The target is a peptidase M1 alanyl aminopeptidase C-terminal domain-containing protein from Viridiplantae.

Target sequence: MTLHMSIHRQTAVYSLIGGFCGSPVNFHAKDGSGYNFLGEIVLQLDKINPQVASRMVSAFSRWRRFDESRQKLAKAQLEKIISANGLSENVFEIASKSLAV

Starting binder: MSFEESVRKLIKNFTEGDLSAAFLFFRFFFDYLVDQAEKAEESGDEEKKARIKSVARFLFRVVTIFSEEDPDDGEFRELRDEIRERFGIHA

The predicted pose of the binder on its target:
Amino acid sequence: MTLHMSIHRQTAVYSLIGGFCGSPVNFHAKDGSGYNFLGEIVLQLDKINPQVASRMVSAFSRWRRFDESRQKLAKAQLEKIISANGLSENVFEIASKSLAV
Amino acid sequence: MSFEESVRKLIKNFTEGDLSAAFLFFRFFFDYLVDQAEKAEESGDEEKKARIKSVARFLFRVVTIFSEEDPDDGEFRELRDEIRERFGIHA
């Protein structure tokens, strides 16, 4: 059973999420649904794998480069994440860096 | 907007390729939860078991929405049922 959760399989998970986060239609959906979807996945994965969660939250790192309306929506997700009870140090570090000027 | 509402809106724009990628991600996520649950069982870590079950409930909710928004695709329905059975999810 442990062989099925090798580092190679974790890389495959990152690759699948990278496709979503690089998709303007999905991740950058105008109504913020993509940001909300990823934000909740980050919070849930943080409960069991903070390293994976921190890699996923980095999709928000360039939020200041998004257009104005999307900046507001992405910022709101980062603020929700950083405020979560029990947030790991891994995710807190990335989310707080993203919010810093 | 609620998380469930966000997911339903998002799926409306998914191509067949997007749905396939989502399914593969949910499958890996489920397999990872099962592996972690087995490790927690072996170590007797009740807190970790509870955290894993909480995350499994979340995954069950998401996969359920995908199965409802694409009712002709049995893959999401089957995965939903696997998650429910493995983790004893009620409602």
């Amino acid at each position: 059973m442990t062989l099925h959760m090798s580092i190679h399989r974790q890389t495959a998970v990152y690759s699948l999420i990278g496709g979503f986060c690089g998709s303007p239609v999905n991740f950058h959906a105008k109504d913020g649904s993509g940001y909300n979807f990823l934000g909740e996945i980050v919070l849930q994965l943080d409960k069991i794998n903070p390293q994976v969660a921190s890699r996923m939250v980095s999709a928000f790192s360039r939020w200041r480069r998004f257009d104005e309306s999307r900046q507001k929506l992405a910022k709101a997700q980062l603020e929700k994440i950083i405020s979560a009870n029990g947030l790991s140090e891994n995710v807190f570090e990335i989310a707080s860096k993203s919010l810093a000027v | 907007m609620s998380f469930e509402e966000s997911v339903r809106k998002l799926i409306k724009n998914f191509t067949e390729g997007d749905l396939s990628a989502a399914f593969l991600f949910f499958r890996f996520f489920f397999d990872y939860l099962v592996d972690q649950a087995e490790k927690a069982e072996e170590s007797g870590d009740e807190e970790k078991k509870a955290r894993i079950k909480s995350v499994a409930r979340f995954l069950f909710r998401v996969v359920t929405i995908f199965s409802e928004e694409d009712p002709d695709d049995g893959e999401f329905r089957e995965l939903r049922d696997e998650i429910r059975e493995r983790f004893g999810i009620h409602a």

All structures and binding effects here are model predictions, not experimental findings.

## Step 1: L10→V and R51→E

Applied to the starting binder, these swaps were predicted to be detrimental to binding. L10, in the first helix, had lain against target F20, N26, S33, G34 and F37; the shorter valine reached only S33 and F37. In the third helix, position 51 traded a hydrogen bond to the backbone of target K47 for a salt bridge with that residue. Either change could have been responsible, and the starting design remained the current lead.

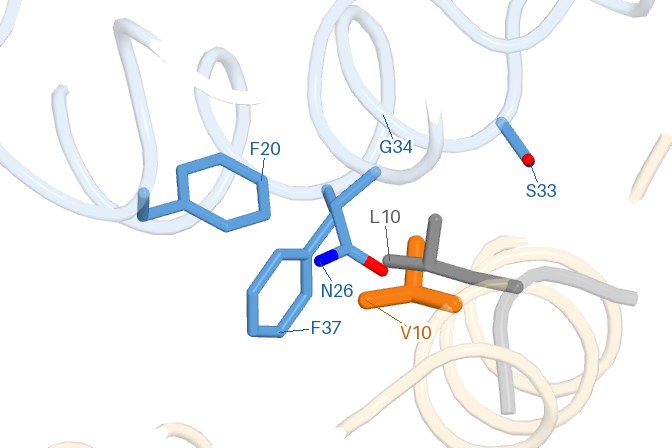
L10→V beside target F20, N26, S33, G34 and F37, with the old side chain gray, the new one orange and the target's residues blue. Throughout, dashed lines are the polar contacts of just the one model drawn; the text counts only contacts that most of the models share.

## Step 2: V7→F, L10→W, D18→N and R51→D

With these four swaps, the complex was expected to be far less stable, and the binder could not be placed reliably. V7 and L10 had both rested on target F37, so two large rings may have crowded that patch. The other swaps altered hydrogen-bonding partners of target N26 and K47. None was kept.

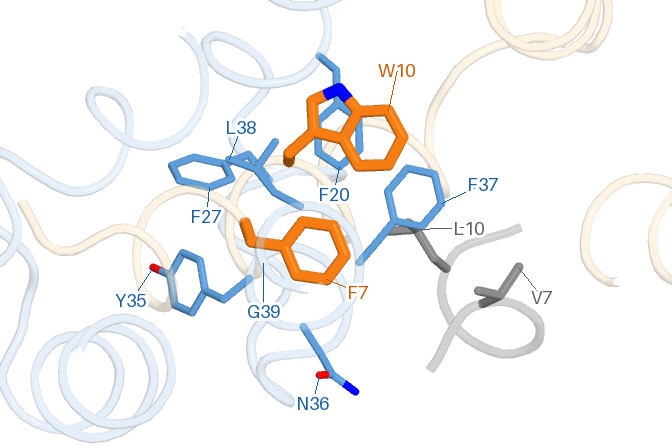
L10→W and V7→F overlaid on the earlier pose, near target F20, N36 and F37.

## Step 3: V55→F and F58→Y

Under this variant, the modelled interaction was heavily disfavoured, with no dependable binding arrangement. In the third helix, V55 had sat against target K47 and I48, and F58 against E40, I41 and Q44. That surface may have had little room for an added ring or hydroxyl. The lead was unchanged.

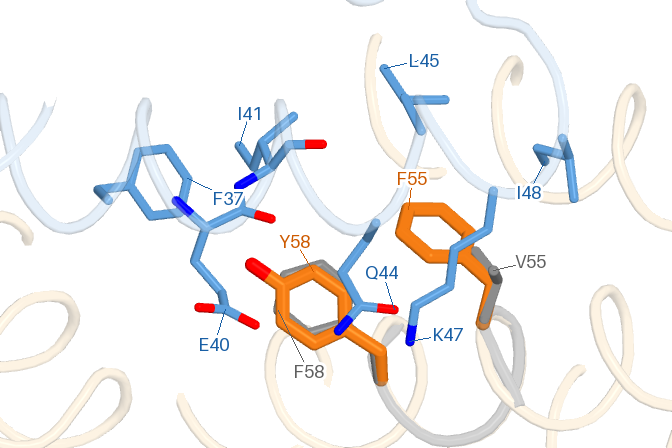
V55→F and F58→Y overlaid on the earlier pose, near target E40, I41, Q44, K47 and I48.

## Step 4: D18→E, F25→P, F26→H and Y32→M

Once these second-helix swaps were made, the predicted interaction was undermined. E18 kept the hydrogen bond to target N26, but P25 met L16 in place of V13 and I41, and H26 lost a faint contact with F37. M32 only grazed the target, where tyrosine had packed against M5, I48 and N49 and hydrogen-bonded to N49. Lost aromatic packing and a helix-disrupting proline were both plausible causes. The set was dropped.

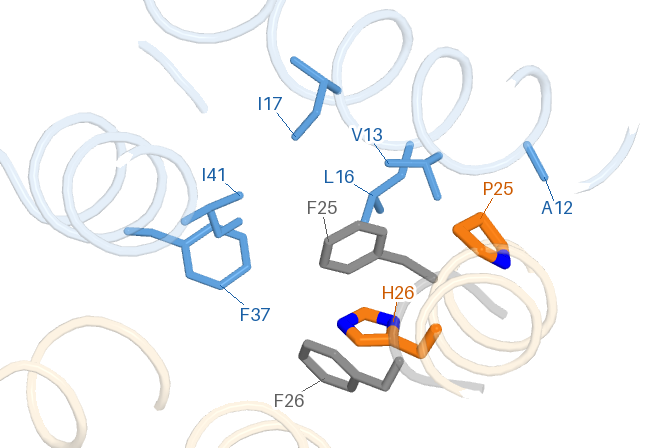
F25→P and F26→H near target V13, L16, F37 and I41.

## Step 5: D18→E and F28→E

Edited this way, the binder was predicted to bind more strongly. E18 again held the hydrogen bond to target N26, while position 28 moved from target V13 to R9. An acidic side chain probably suited that positively charged neighbour, though the contact was packing rather than a salt bridge, and neither swap was tested alone. Both entered the current lead.

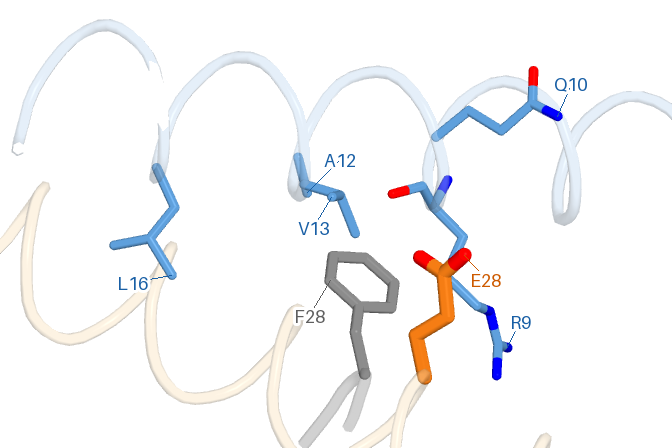
F28→E near target R9, A12 and V13.

## Step 6: F14→L

For this variant, the computed strength of binding shrank. F14, in the loop after the first helix, had rested against target N26, which leucine scarcely reached. The lost contact may have explained the decline, and phenylalanine stayed.

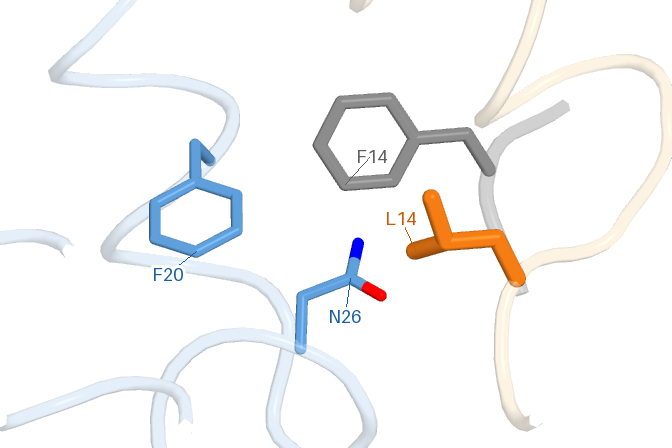
F14→L beside target F20 and N26.

## Step 7: F25→Y and F58→L

Applied to the current lead, this pair was predicted to be highly detrimental, leaving the binder's position uncertain. F25 had nestled among target V13, L16 and I41, a nonpolar setting where a hydroxyl might lack a partner. Leucine removed the broad ring that had covered target E40, I41 and Q44. Their effects could not be separated, and both were discarded.

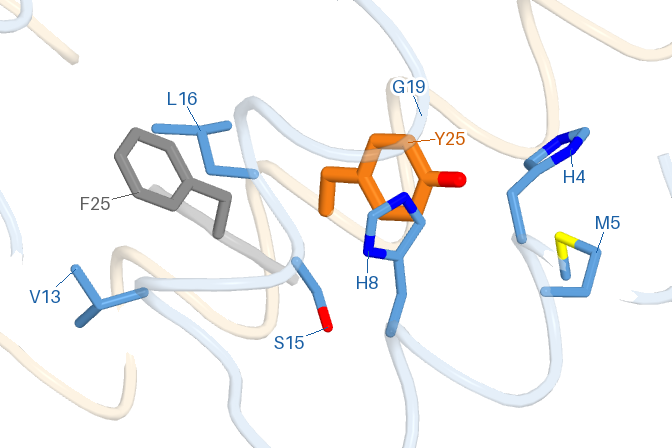
F25→Y near target V13, S15 and L16.

## Step 8: R27→E

With this swap, the modelled complex was about as stable as before. Neither side chain at this second-helix position touched the target consistently, which probably explained why reversing the charge mattered so little. The lead kept arginine.

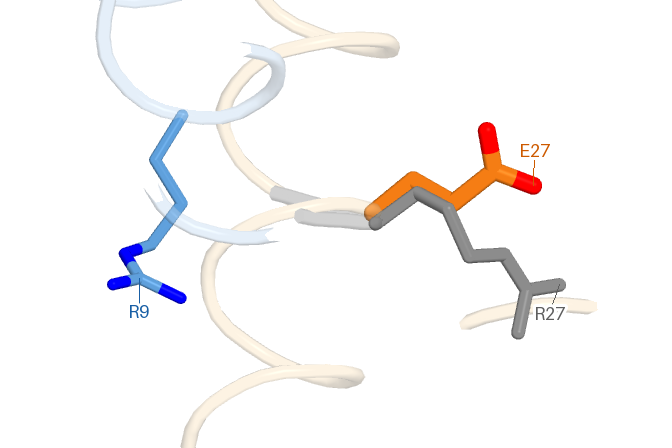
R27→E with target R9.

## Step 9: L10→K, E18→D, E28→A and D31→P

Under these swaps, the predicted interaction was strongly disfavoured, and no trustworthy arrangement emerged. Lysine put a charge where leucine had met target F20 and F37. Binder E28 had packed against target R9 and binder D31 had formed a salt bridge with it; both acids disappeared, and proline entered a helix. Position 18, the partner of target N26, was also shortened. With so many possible causes, none could be singled out, and the lead stood.

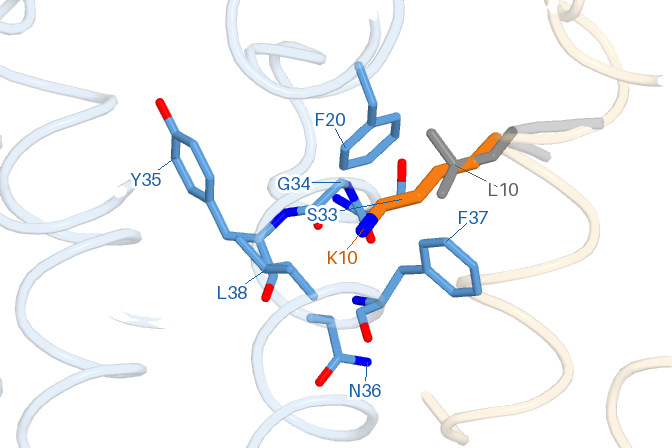
L10→K overlaid on the earlier pose, near target F20, S33, G34 and F37.

## Step 10: L10→S, N13→A, D31→E and F58→L

Once these were made, the computed interaction was severely weakened, with no convincing placement of the binder. Three swaps shrank side chains that had packed against the target: L10 at F20 and F37, N13 at V25, and F58 around I41. The fourth lengthened the acid paired with target R9. Lost packing was a reasonable suspect, and nothing was retained.

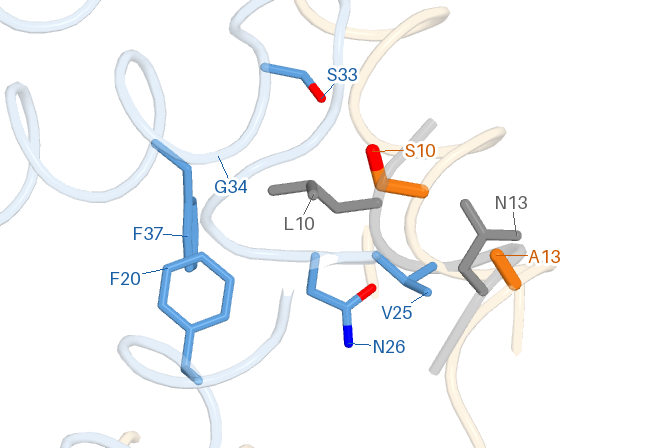
L10→S and N13→A overlaid on the earlier pose, near target F20, V25, N26 and F37.

## Step 11: S6→V, K9→F, L10→F and R51→M

With this edit, the binder was expected to bind far less strongly, and its orientation was unresolved. Three polar links lost their binder side chains: S6's hydrogen bond to target N36, K9's salt bridge with target D31, and R51's hydrogen bond to the target K47 backbone. Nonpolar replacements could not supply these, and position 10 also grew bulkier. The lead was unchanged.

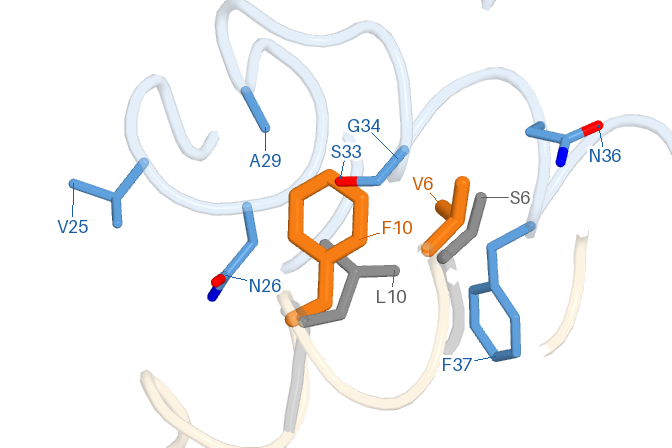
L10→F and S6→V overlaid on the earlier pose, near target N26, S33, N36 and F37.

## Step 12: L10→V

For this variant, the predicted strength of binding grew. Valine kept target F20, S33 and F37 while releasing N26 and G34. Elsewhere, binder K9 reached target S33, N13 gained a backbone hydrogen bond with target N26, and F29 met target I48. A compact nonpolar residue may have let its neighbours settle closer. V10 joined the current lead. In hindsight, R51→E looked the likelier liability in step 1, although the background had since changed.

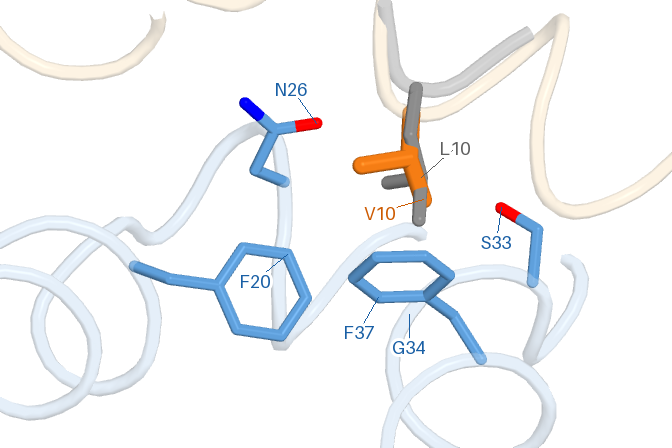
L10→V beside target F20, N26, S33, G34 and F37.

## Step 13: F3→Y, F14→M, K53→Q and V62→T

Applied together, these swaps were predicted to be beneficial. Y3, in the first helix, kept the ring's contacts with target F37 and E40. M14 only brushed target F20 and N26, so loosening this loop contact, as in step 6, did not rule out an overall gain. In the third helix, position 53 stayed clear of the target and position 62 still skimmed F37. The contacts did not explain the improvement. All four entered the current lead.

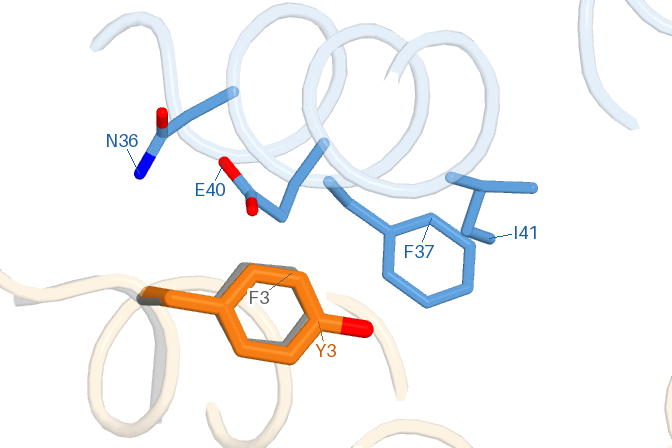
F3→Y near target N36, F37, E40 and I41.

## Step 14: V10→M and D35→E

With this pair, the complex was computed to be less stable. Methionine kept target F20 and F37 and added S33 and G34, but lost a backbone hydrogen bond with N26. In the second helix, E35 formed a salt bridge with target R9 and hydrogen bonds with target S6, where aspartate had made no lasting contact. However, binder V7 lost target F37, and binder K9 lost target D31 and S33. The longer methionine may have displaced the first helix. Neither swap was kept.

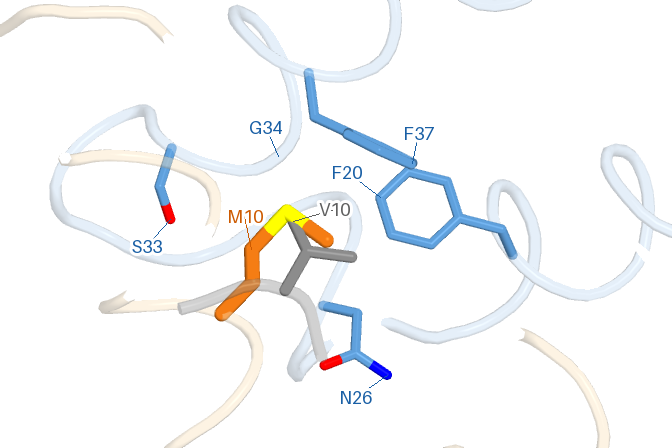
V10→M beside target F20, N26, S33, G34 and F37.

## Step 15: Y3→K

Under this single swap, the modelled interaction was sharply disfavoured, and the binder had no reliable position. Tyrosine had lain against target F37 and E40. Lysine might have paired with E40, but the result suggested that a ring, whether phenylalanine or tyrosine, mattered more than a complementary charge. Y3 stayed.

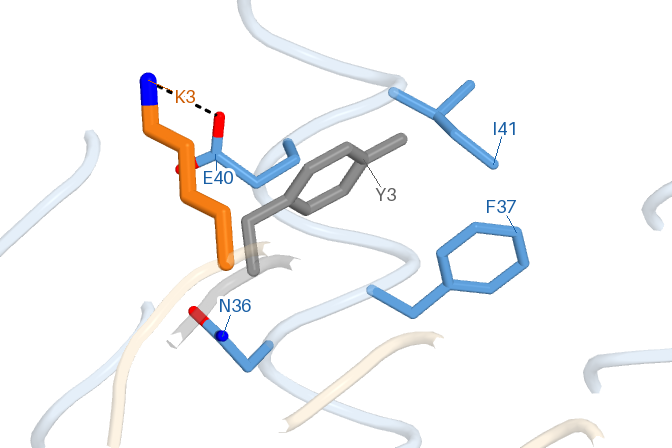
Y3→K near target N36, F37, E40 and I41.

## Step 16: D35→E

Once this swap was made alone, the predicted interaction was essentially preserved. E35 again formed a salt bridge with target R9, while binder N13 lost target V25. Exposed salt bridges often add little, because water already stabilises both charges. The result pointed to V10→M as the likely cost in step 14. The lead kept D35.

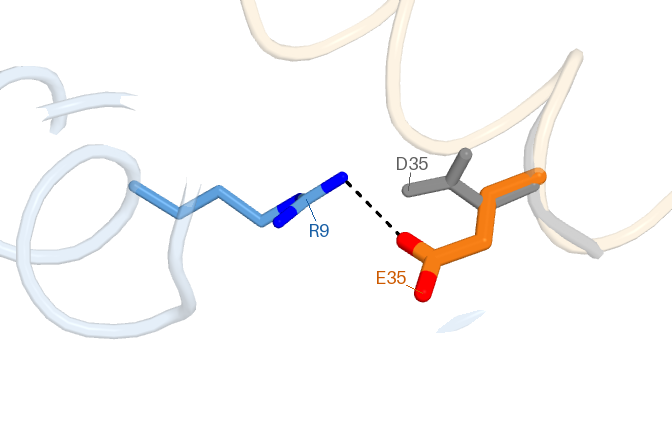
D35→E with target R9.

## Step 17: E18→Y and E28→Y

Edited this way, the binder was predicted to bind much less strongly. Glutamate 18 had by then only grazed the target, whereas tyrosine packed against target G19 and S23 and hydrogen-bonded to the G19 backbone. Y28 kept target R9 but lost H8, and binder A21 lost target S15. Removing the acid near R9 may have hurt, but the contacts did not account for so large a drop. Both glutamates stayed.

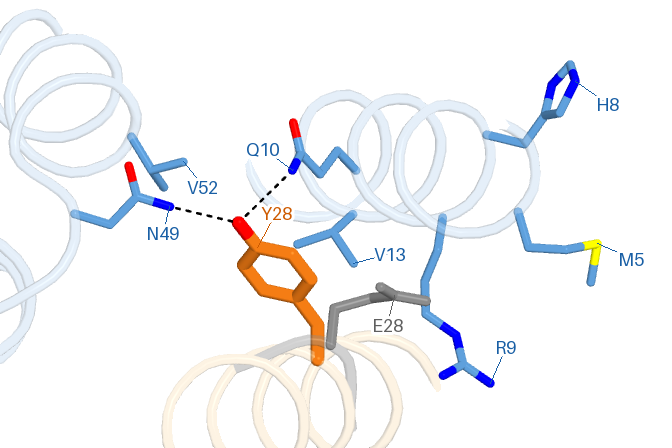
E28→Y near target H8, R9 and V13.

## The resulting design and what the target favours

The best design was the lead from step 13, carrying F3→Y, L10→V, F14→M, D18→E, F28→E, K53→Q and V62→T. It was predicted to bind far better than the start, with a confidently modelled interface.

Final binder: MSYEESVRKVIKNMTEGELSAAFLFFREFFDYLVDQAEKAEESGDEEKKARIQSVARFLFRTVTIFSEEDPDDGEFRELRDEIRERFGIHA

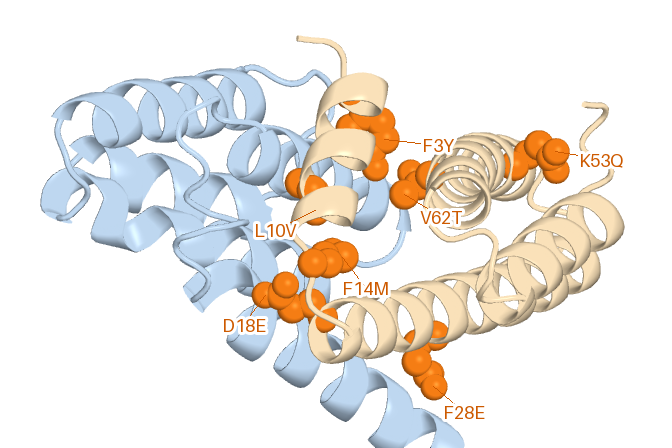
The whole final complex, with the target pale blue, the binder pale orange and the side chains that differ from the start as orange spheres.

The predictions favoured covering target F37 and F20 with an aromatic ring at binder position 3 and compact nonpolar residues at 7 and 10. Valine was the preferred residue at 10. Lysine at 3 was very costly, and methionine at 10 appeared to hurt; aromatic or polar residues at 10 appeared only in unfavourable combinations.

The favoured designs also kept F25 against target V13, L16 and I41, and F58 against E40, I41 and Q44. Binder F29, Y32, L33 and V55 surrounded target I48. Changes at 25, 32, 55 and 58 all accompanied predicted losses, though always alongside other swaps.

Among polar contacts, the predictions supported keeping binder S6 at target N36, K9 at target D31 and R51 at the target K47 backbone, with acids at 28 and 31 near target R9. This evidence also came from combined swaps, and a further salt bridge from position 35 added little. Overall, the predictions favoured close fit over extra bulk or extra contacts, and argued against helix prolines, leucine at 14, and charges in place of the nonpolar side chains on target F37.